Client: The target is the ribonuclease VapC, from bacteria: MRVLLDTSVIVPALRGQQTLWERLQDVESAYLCVPVLAELLTGALRASNPPEAIAAVRQFASRFPPVLPCDEQTAALYAEIESHLRQQGTPIPVNDLWIAAVARQHHLLLATRDAHYERIPQLQVEVW

The starting antibody Fv is: VH: EVQLVESGPSLVKPSQTLSLTCSVTGDSITNHELNWIRKFPGNKLEFMGYILLRRNIYYKPSLKSRISITRDTSKNQYFLQLNSVTAEDTATYYCARFLLFTDGGFRLTTYWGQGTSVTVSS VL: DIQMTQTTSSLSASLGDGITISCRASQDIFYVLNWYQQKPDGTVKLLIYYASNLSSGVPSRFSGSGSGTDYSLTISNLEQEDIATYFCQQIDSLPETFGGGTKLEIK

Here is the predicted structure of the unmutated complex.
Amino acid sequence: MRVLLDTSVIVPALRGQQTLWERLQDVESAYLCVPVLAELLTGALRASNPPEAIAAVRQFASRFPPVLPCDEQTAALYAEIESHLRQQGTPIPVNDLWIAAVARQHHLLLATRDAHYERIPQLQVEVW
Amino acid sequence: EVQLVESGPSLVKPSQTLSLTCSVTGDSITNHELNWIRKFPGNKLEFMGYILLRRNIYYKPSLKSRISITRDTSKNQYFLQLNSVTAEDTATYYCARFLLFTDGGFRLTTYWGQGTSVTVSS
Amino acid sequence: DIQMTQTTSSLSASLGDGITISCRASQDIFYVLNWYQQKPDGTVKLLIYYASNLSSGVPSRFSGSGSGTDYSLTISNLEQEDIATYFCQQIDSLPETFGGGTKLEIK
Repeated sequence: MRVLLDTSVIVPALRGQQTLWERLQDVESAYLCVPVLAELLTGALRASNPPEAIAAVRQFASRFPPVLPCDEQTAALYAEIESHLRQQGTPIPVNDLWIAAVARQHHLLLATRDAHYERIPQLQVEVW
Repeated sequence: EVQLVESGPSLVKPSQTLSLTCSVTGDSITNHELNWIRKFPGNKLEFMGYILLRRNIYYKPSLKSRISITRDTSKNQYFLQLNSVTAEDTATYYCARFLLFTDGGFRLTTYWGQGTSVTVSS
Repeated sequence: DIQMTQTTSSLSASLGDGITISCRASQDIFYVLNWYQQKPDGTVKLLIYYASNLSSGVPSRFSGSGSGTDYSLTISNLEQEDIATYFCQQIDSLPETFGGGTKLEIK
């Protein structure tokens, strides 16, 4: 299966959580998207040694296929998801809307620790 | 303790395929990146490619038409194939595992095999 | 590809001396640089990662510094066990690239 990794999976995996690495054994390929990279870089800027933390994020991200951008198709999917969730009274954070839109756009399974993604139509989600 | 051991032929004829195996022991985390690196006579090192997970694979562009990196997690083994070899492929070949963790700061750990010497000669 | 240059290919020093090995990148690599030690028996060990971080189990007489395109490895109080070849490696951009190595001999 082809998977888009959410920040909530990446950070614990990098902290050595073995169960997340075991889940990754069945993955054919994994992808990162720009909103996830932004969250990782934002965290790195708040670290005690920001240059070192940014270097680590850059090295980590470089091991995946090119980071998936947000484009006009992503924006259309974002609007559809946001409108659906607002109608249901179940909003999610803006970055999570972008992550979900990228996952739908590229037909990727979203691997996340956040169950609120399961409310999104036409999105395959595994809560890890 | 994590240990990596390269194995394969020490002599390969030009135009043939070089096939090497990296056997990994003591490593419970099999999805971290596994790199193939070679050292030429004259001590120049060249990164050849890596495999991360099952199919996150990268090949150095100059080798891309000739190289294949695969894994068998049931045997904890990784494989390098290099097609159409020439004398310029004579080198010591290494596999190396790179581990990145974030536990109070970023920490990189690497494990290298001892290397296996391969000569390409008629 | 990012070219990594170690202009000194061979270096001779006495026990107890300090030495510095330089590594220059052809473009900014944002501290994403490692230093390795290769012993005469062929074993390779990570000394320094991300320009200045000491790898676990490495003596504190090893240190790394630098930024942008210019990086250095410093070894103080040289010991017999430091006989090795030292390589820098950038991992900022694929393909990863190595410096040409600096062989250290102790008189």

How does it sit?

Consultant: Every structure and outcome here is computed, not measured. Numbering is sequential along each chain; H: and L: mark the antibody's heavy and light chains, and unprefixed residues are the target's. The heavy loops cover L14, W21 and E28 to A30, the light loops follow the helix from P51 to Q59, and both chains reach R63.

Client: H:L52 in CDR-H2 rests on F64, and L:I91 in CDR-L3 on Q59. Does H:L52->Y + L:I91->Y cost us binding?

Consultant: Yes, predicted binding drops sharply, with no reliable placement on the target. The rings may crowd the interface, but neither can be blamed alone.

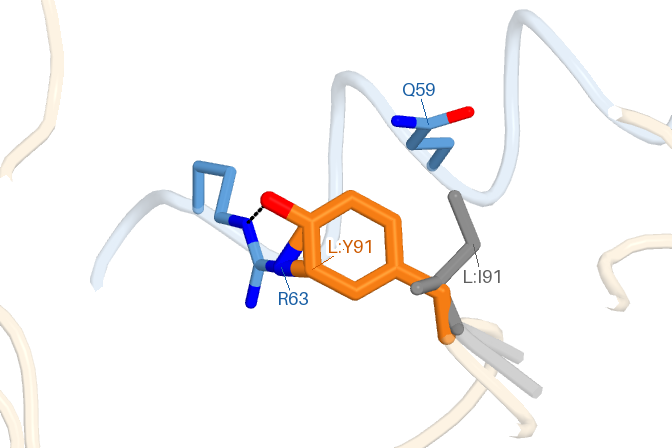
L:I91->Y near Q59 and R63, with the old side chain gray, the new one orange and target residues blue. The close-ups each come from a single predicted structure, whose polar contacts are dashed; a bond that most other predictions lack is treated as absent in the text.

Client: L:F30 in CDR-L1 lies against R58. Describe the change in predicted affinity from L:F30->Y.

Consultant: It holds about steady. Tyrosine keeps that contact, so the added hydroxyl seems to matter little.

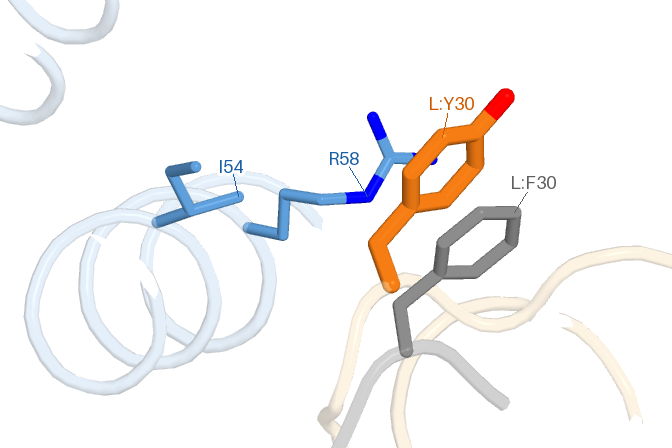
L:F30->Y with I54 and R58.

Client: L:E96 in CDR-L3 forms a salt bridge with R63. Say we engineer in L:E96->F. Gain, loss, or no real change?

Consultant: A predicted gain, and this mutant becomes the template, the design later substitutions build on. The ring packs against S62 and R63. Arginine offers a long, partly nonpolar surface, and covering it apparently outweighs this charge pair.

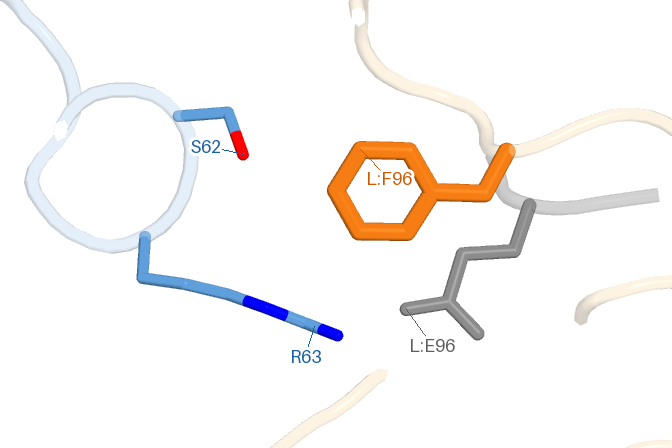
L:E96->F with S62 and R63.

Client: H:F101 in CDR-H3 nestles among A13, L14, W21 and F60, while L:D92 in CDR-L3 pairs with R58. Indicate whether H:F101->M + L:D92->N raises, lowers or preserves binding.

Consultant: It lowers predicted binding. Methionine only grazes Q59 and R63, and asparagine only brushes R58 and S62. Losing either the hydrophobic anchor or the salt bridge could explain it.

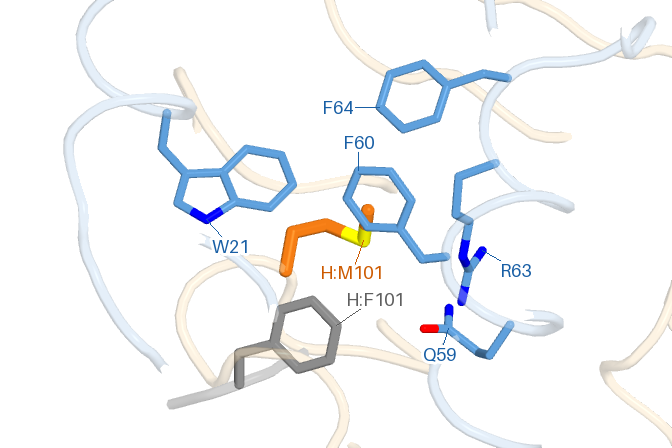
H:F101->M with W21, Q59, F60, R63 and F64, the old binder overlaid on the new pose.

Client: H:L52 now touches both R63 and F64. Does H:L52->D cost anything?

Consultant: Yes, modelled binding weakens. Aspartate finds no lasting contact, and H:Y50 loses its hydrogen bond to the R63 backbone. A short, charged group probably suits this nonpolar spot poorly.

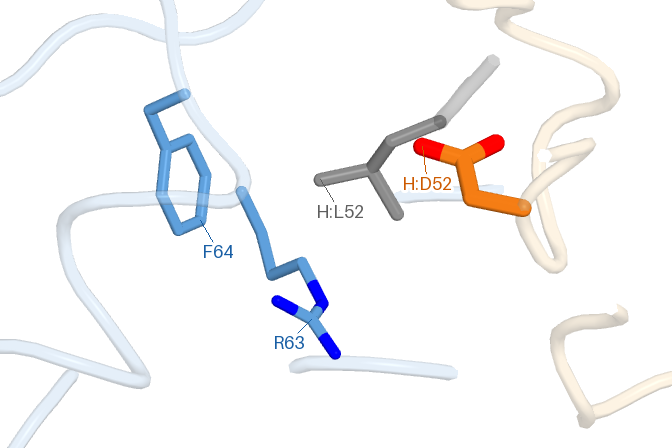
H:L52->D with R63 and F64.

Client: L:F30 leans on R58, and framework residue L:Y49 skims E52. How does affinity respond to L:F30->V + L:Y49->D?

Consultant: Predicted affinity falls steeply. Valine meets A55 instead of R58, and aspartate has no stable partner. Lost ring packing or repulsion from E52 could contribute.

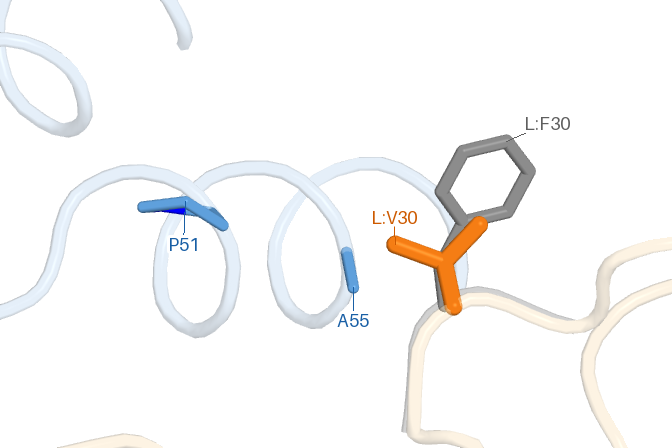
L:F30->V with P51 and A55, the old binder overlaid on the new pose.

Client: In CDR-H2, H:L52 contacts R63 and F64, while H:N56 touches S29 and hydrogen-bonds to the A30 backbone. Gain, loss or no change for H:L52->F + H:N56->P?

Consultant: A predicted loss. Phenylalanine reaches W21 and R63, but proline, which cannot donate a hydrogen bond, loses hold of the target. Both H:E33 and H:Y50 give up polar links to R63, suggesting a disturbed fit.

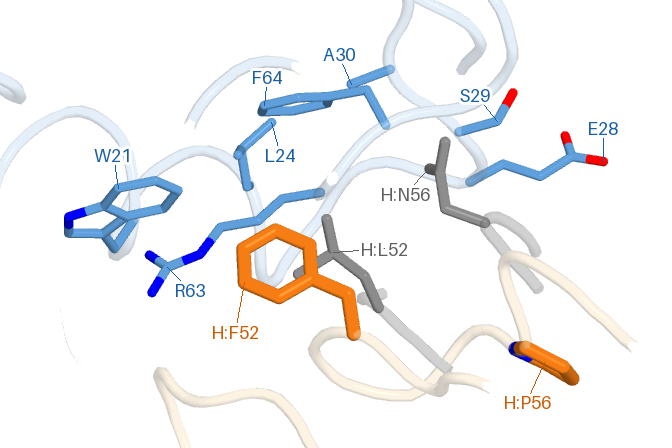
H:L52->F + H:N56->P with W21, L24, E28 to A30, R63 and F64.

Client: L:F96 covers S62 and R63. Does L:F96->Y raise, lower or preserve binding?

Consultant: It lowers it in the prediction. Tyrosine hydrogen-bonds to S62 but stops packing against R63, apparently a poor trade.

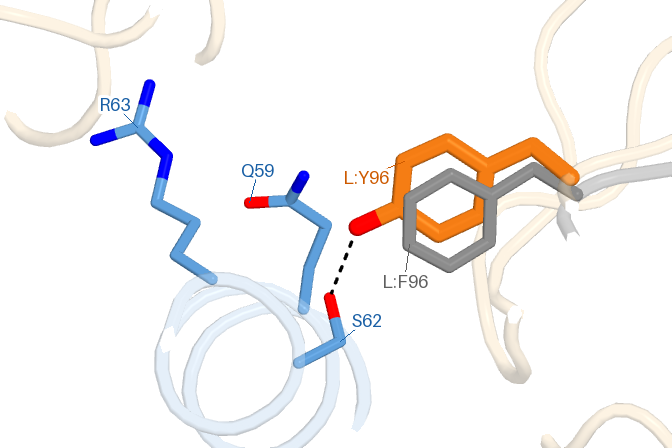
L:F96->Y with Q59, S62 and R63.

Client: H:E33 in CDR-H1 both packs against R63 and pairs with its charge. Is there a cost to H:E33->L?

Consultant: No real cost; predicted binding holds, and the template stays. Leucine keeps the packing, so this salt bridge looks dispensable.

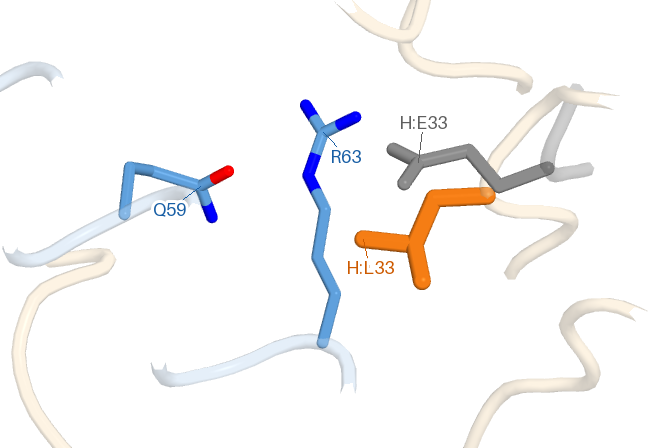
H:E33->L with Q59 and R63.

Client: H:R54 in CDR-H2 makes a salt bridge with E28, and L:F30 lies on R58. Describe the effect of H:R54->N + L:F30->E.

Consultant: Predicted affinity plunges, and no dependable pose emerges. A charge pair and an aromatic contact are removed together, so the cause stays unresolved.

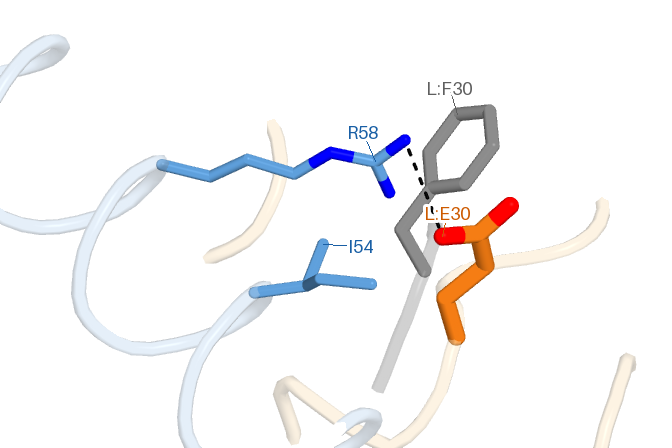
L:F30->E with I54 and R58.

Client: In CDR-L1, L:F30 meets R58 and L:Y31 meets P51. Say we introduce L:F30->V + L:Y31->F. Gain or loss?

Consultant: A computed loss. L:F31 spreads over P51, E52 and A55, but valine makes no consistent contact. Every mutant lacking a ring at L:30 has fared worse, though each carried a second substitution.

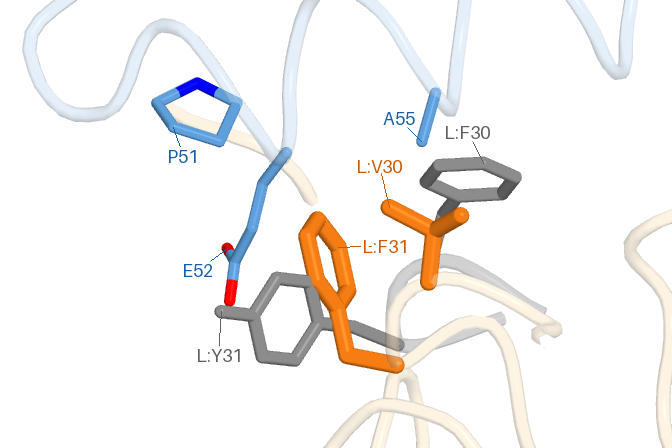
L:F30->V + L:Y31->F with P51, E52 and A55, the old binder overlaid on the new pose.

Client: Back to L:F96, against S62 and R63. Indicate what L:F96->A does to binding.

Consultant: It lowers predicted binding. Alanine is too short to keep either contact, which suggests phenylalanine contributes through its own packing, beyond just replacing an acid.

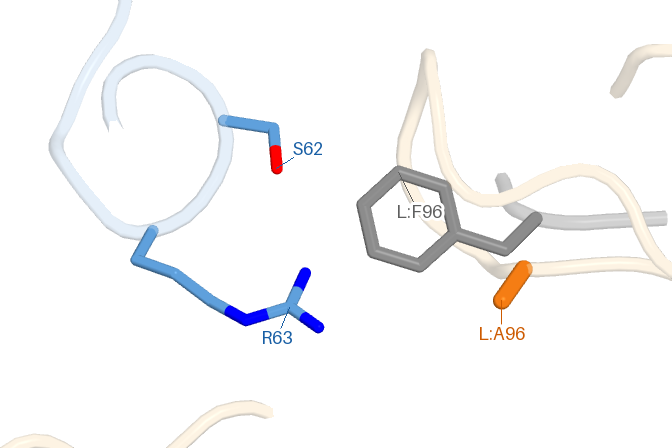
L:F96->A with S62 and R63.

Client: H:L53 in CDR-H2 touches L24, S29 and A30, and L:L94 in CDR-L3 touches P65. Does H:L53->G + L:L94->P cost us anything?

Consultant: No, it gains predicted binding and becomes the template. Glycine merely brushes Q25, and proline S62, but other residues find partners. H:R54 forms a salt bridge with D26, H:N56 hydrogen-bonds to the R63 backbone, and framework H:R71 to Q25. The loops may settle differently, though neither substitution can take sole credit.

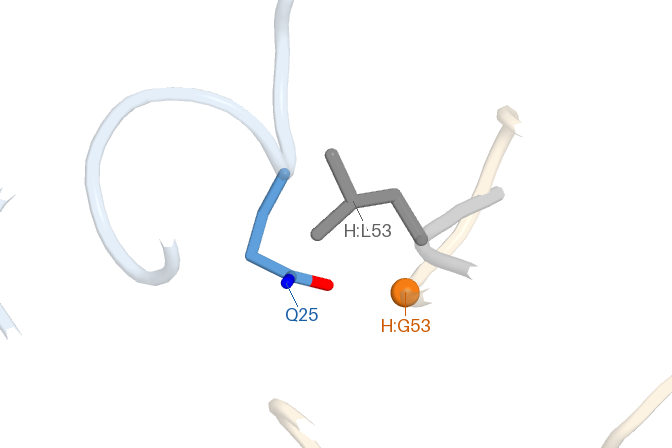
H:L53->G with Q25, the old binder overlaid on the new pose.

Client: L:D92 pairs with R58. How does affinity change with L:D92->E?

Consultant: Predicted affinity is about level, so the template stands. The salt bridge survives, and either length of acid seems to serve.

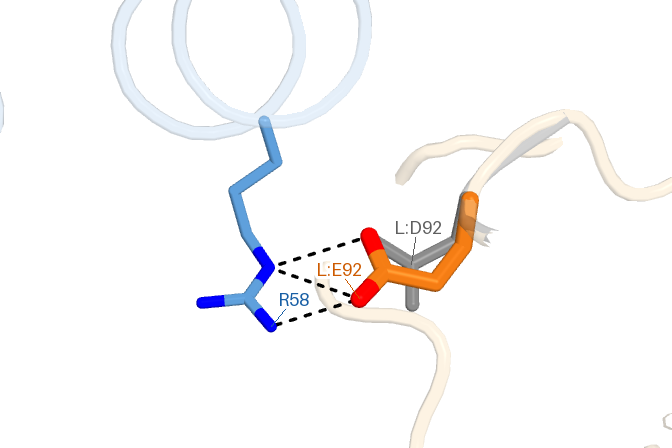
L:D92->E with R58.

Client: L:F30 rests on R58, and L:I91 on Q59. Gain, loss or no change from L:F30->Y + L:I91->E?

Consultant: A predicted gain, giving a new template. Tyrosine stays on R58, while L:E91 hydrogen-bonds to Q59, makes a backbone hydrogen bond with S62 and forms a salt bridge with R63. Since L:F30->Y alone changed little earlier, glutamate probably drives the gain by complementing these polar neighbours.

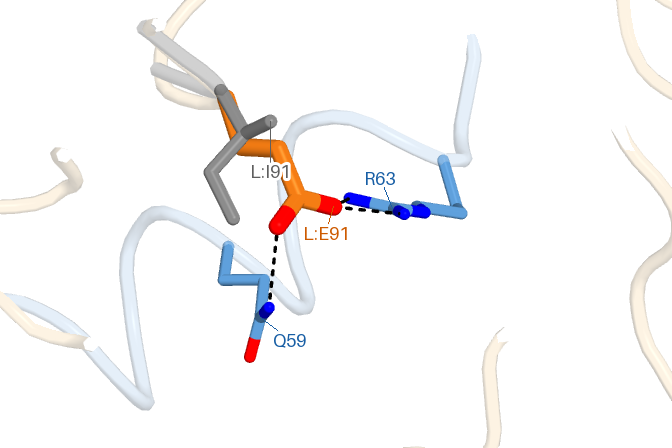
L:I91->E with Q59 and R63.

Client: Which design is best overall?

Consultant: That last mutant, which is predicted to bind far better than the start, with a confidently modelled interface. It carries H:L53->G + L:F30->Y + L:I91->E + L:L94->P + L:E96->F.

Its sequence is: VH: EVQLVESGPSLVKPSQTLSLTCSVTGDSITNHELNWIRKFPGNKLEFMGYILGRRNIYYKPSLKSRISITRDTSKNQYFLQLNSVTAEDTATYYCARFLLFTDGGFRLTTYWGQGTSVTVSS VL: DIQMTQTTSSLSASLGDGITISCRASQDIYYVLNWYQQKPDGTVKLLIYYASNLSSGVPSRFSGSGSGTDYSLTISNLEQEDIATYFCQQEDSPPFTFGGGTKLEIK

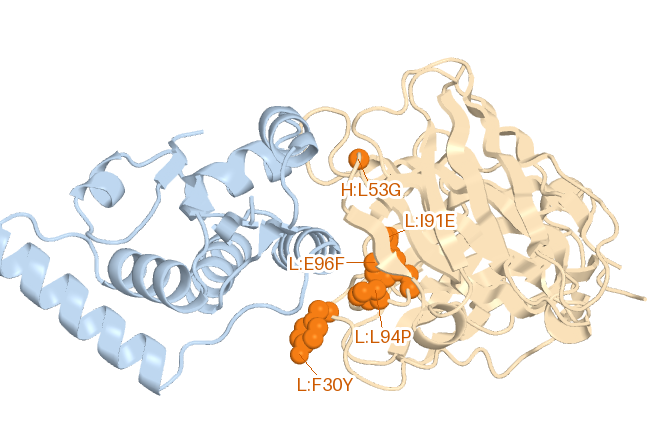
The final complex, target pale blue and binder pale orange, with side chains that differ from the start as orange spheres.

Client: What does this target want from a binder?

Consultant: The predictions favor surrounding R63 with phenylalanine at L:96, glutamate at L:91 and leucine at H:52, while H:33 tolerates glutamate or leucine. R58 is served by an aromatic ring at L:30 and an acid at L:92. H:F101 and H:F106 cover the hydrophobic patch around L14 and A56, and H:R54 and H:R71 engage D26 and Q25, with glycine at H:53 and proline at L:94 favored as a pair.

They argue against aspartate at H:52 and glutamate, tyrosine or alanine at L:96. On the weaker evidence of paired substitutions, avoid rings at H:52 or L:91, proline at H:56, aspartate at L:49, removing the rings at L:30 or H:101, and neutralizing H:R54 or L:D92.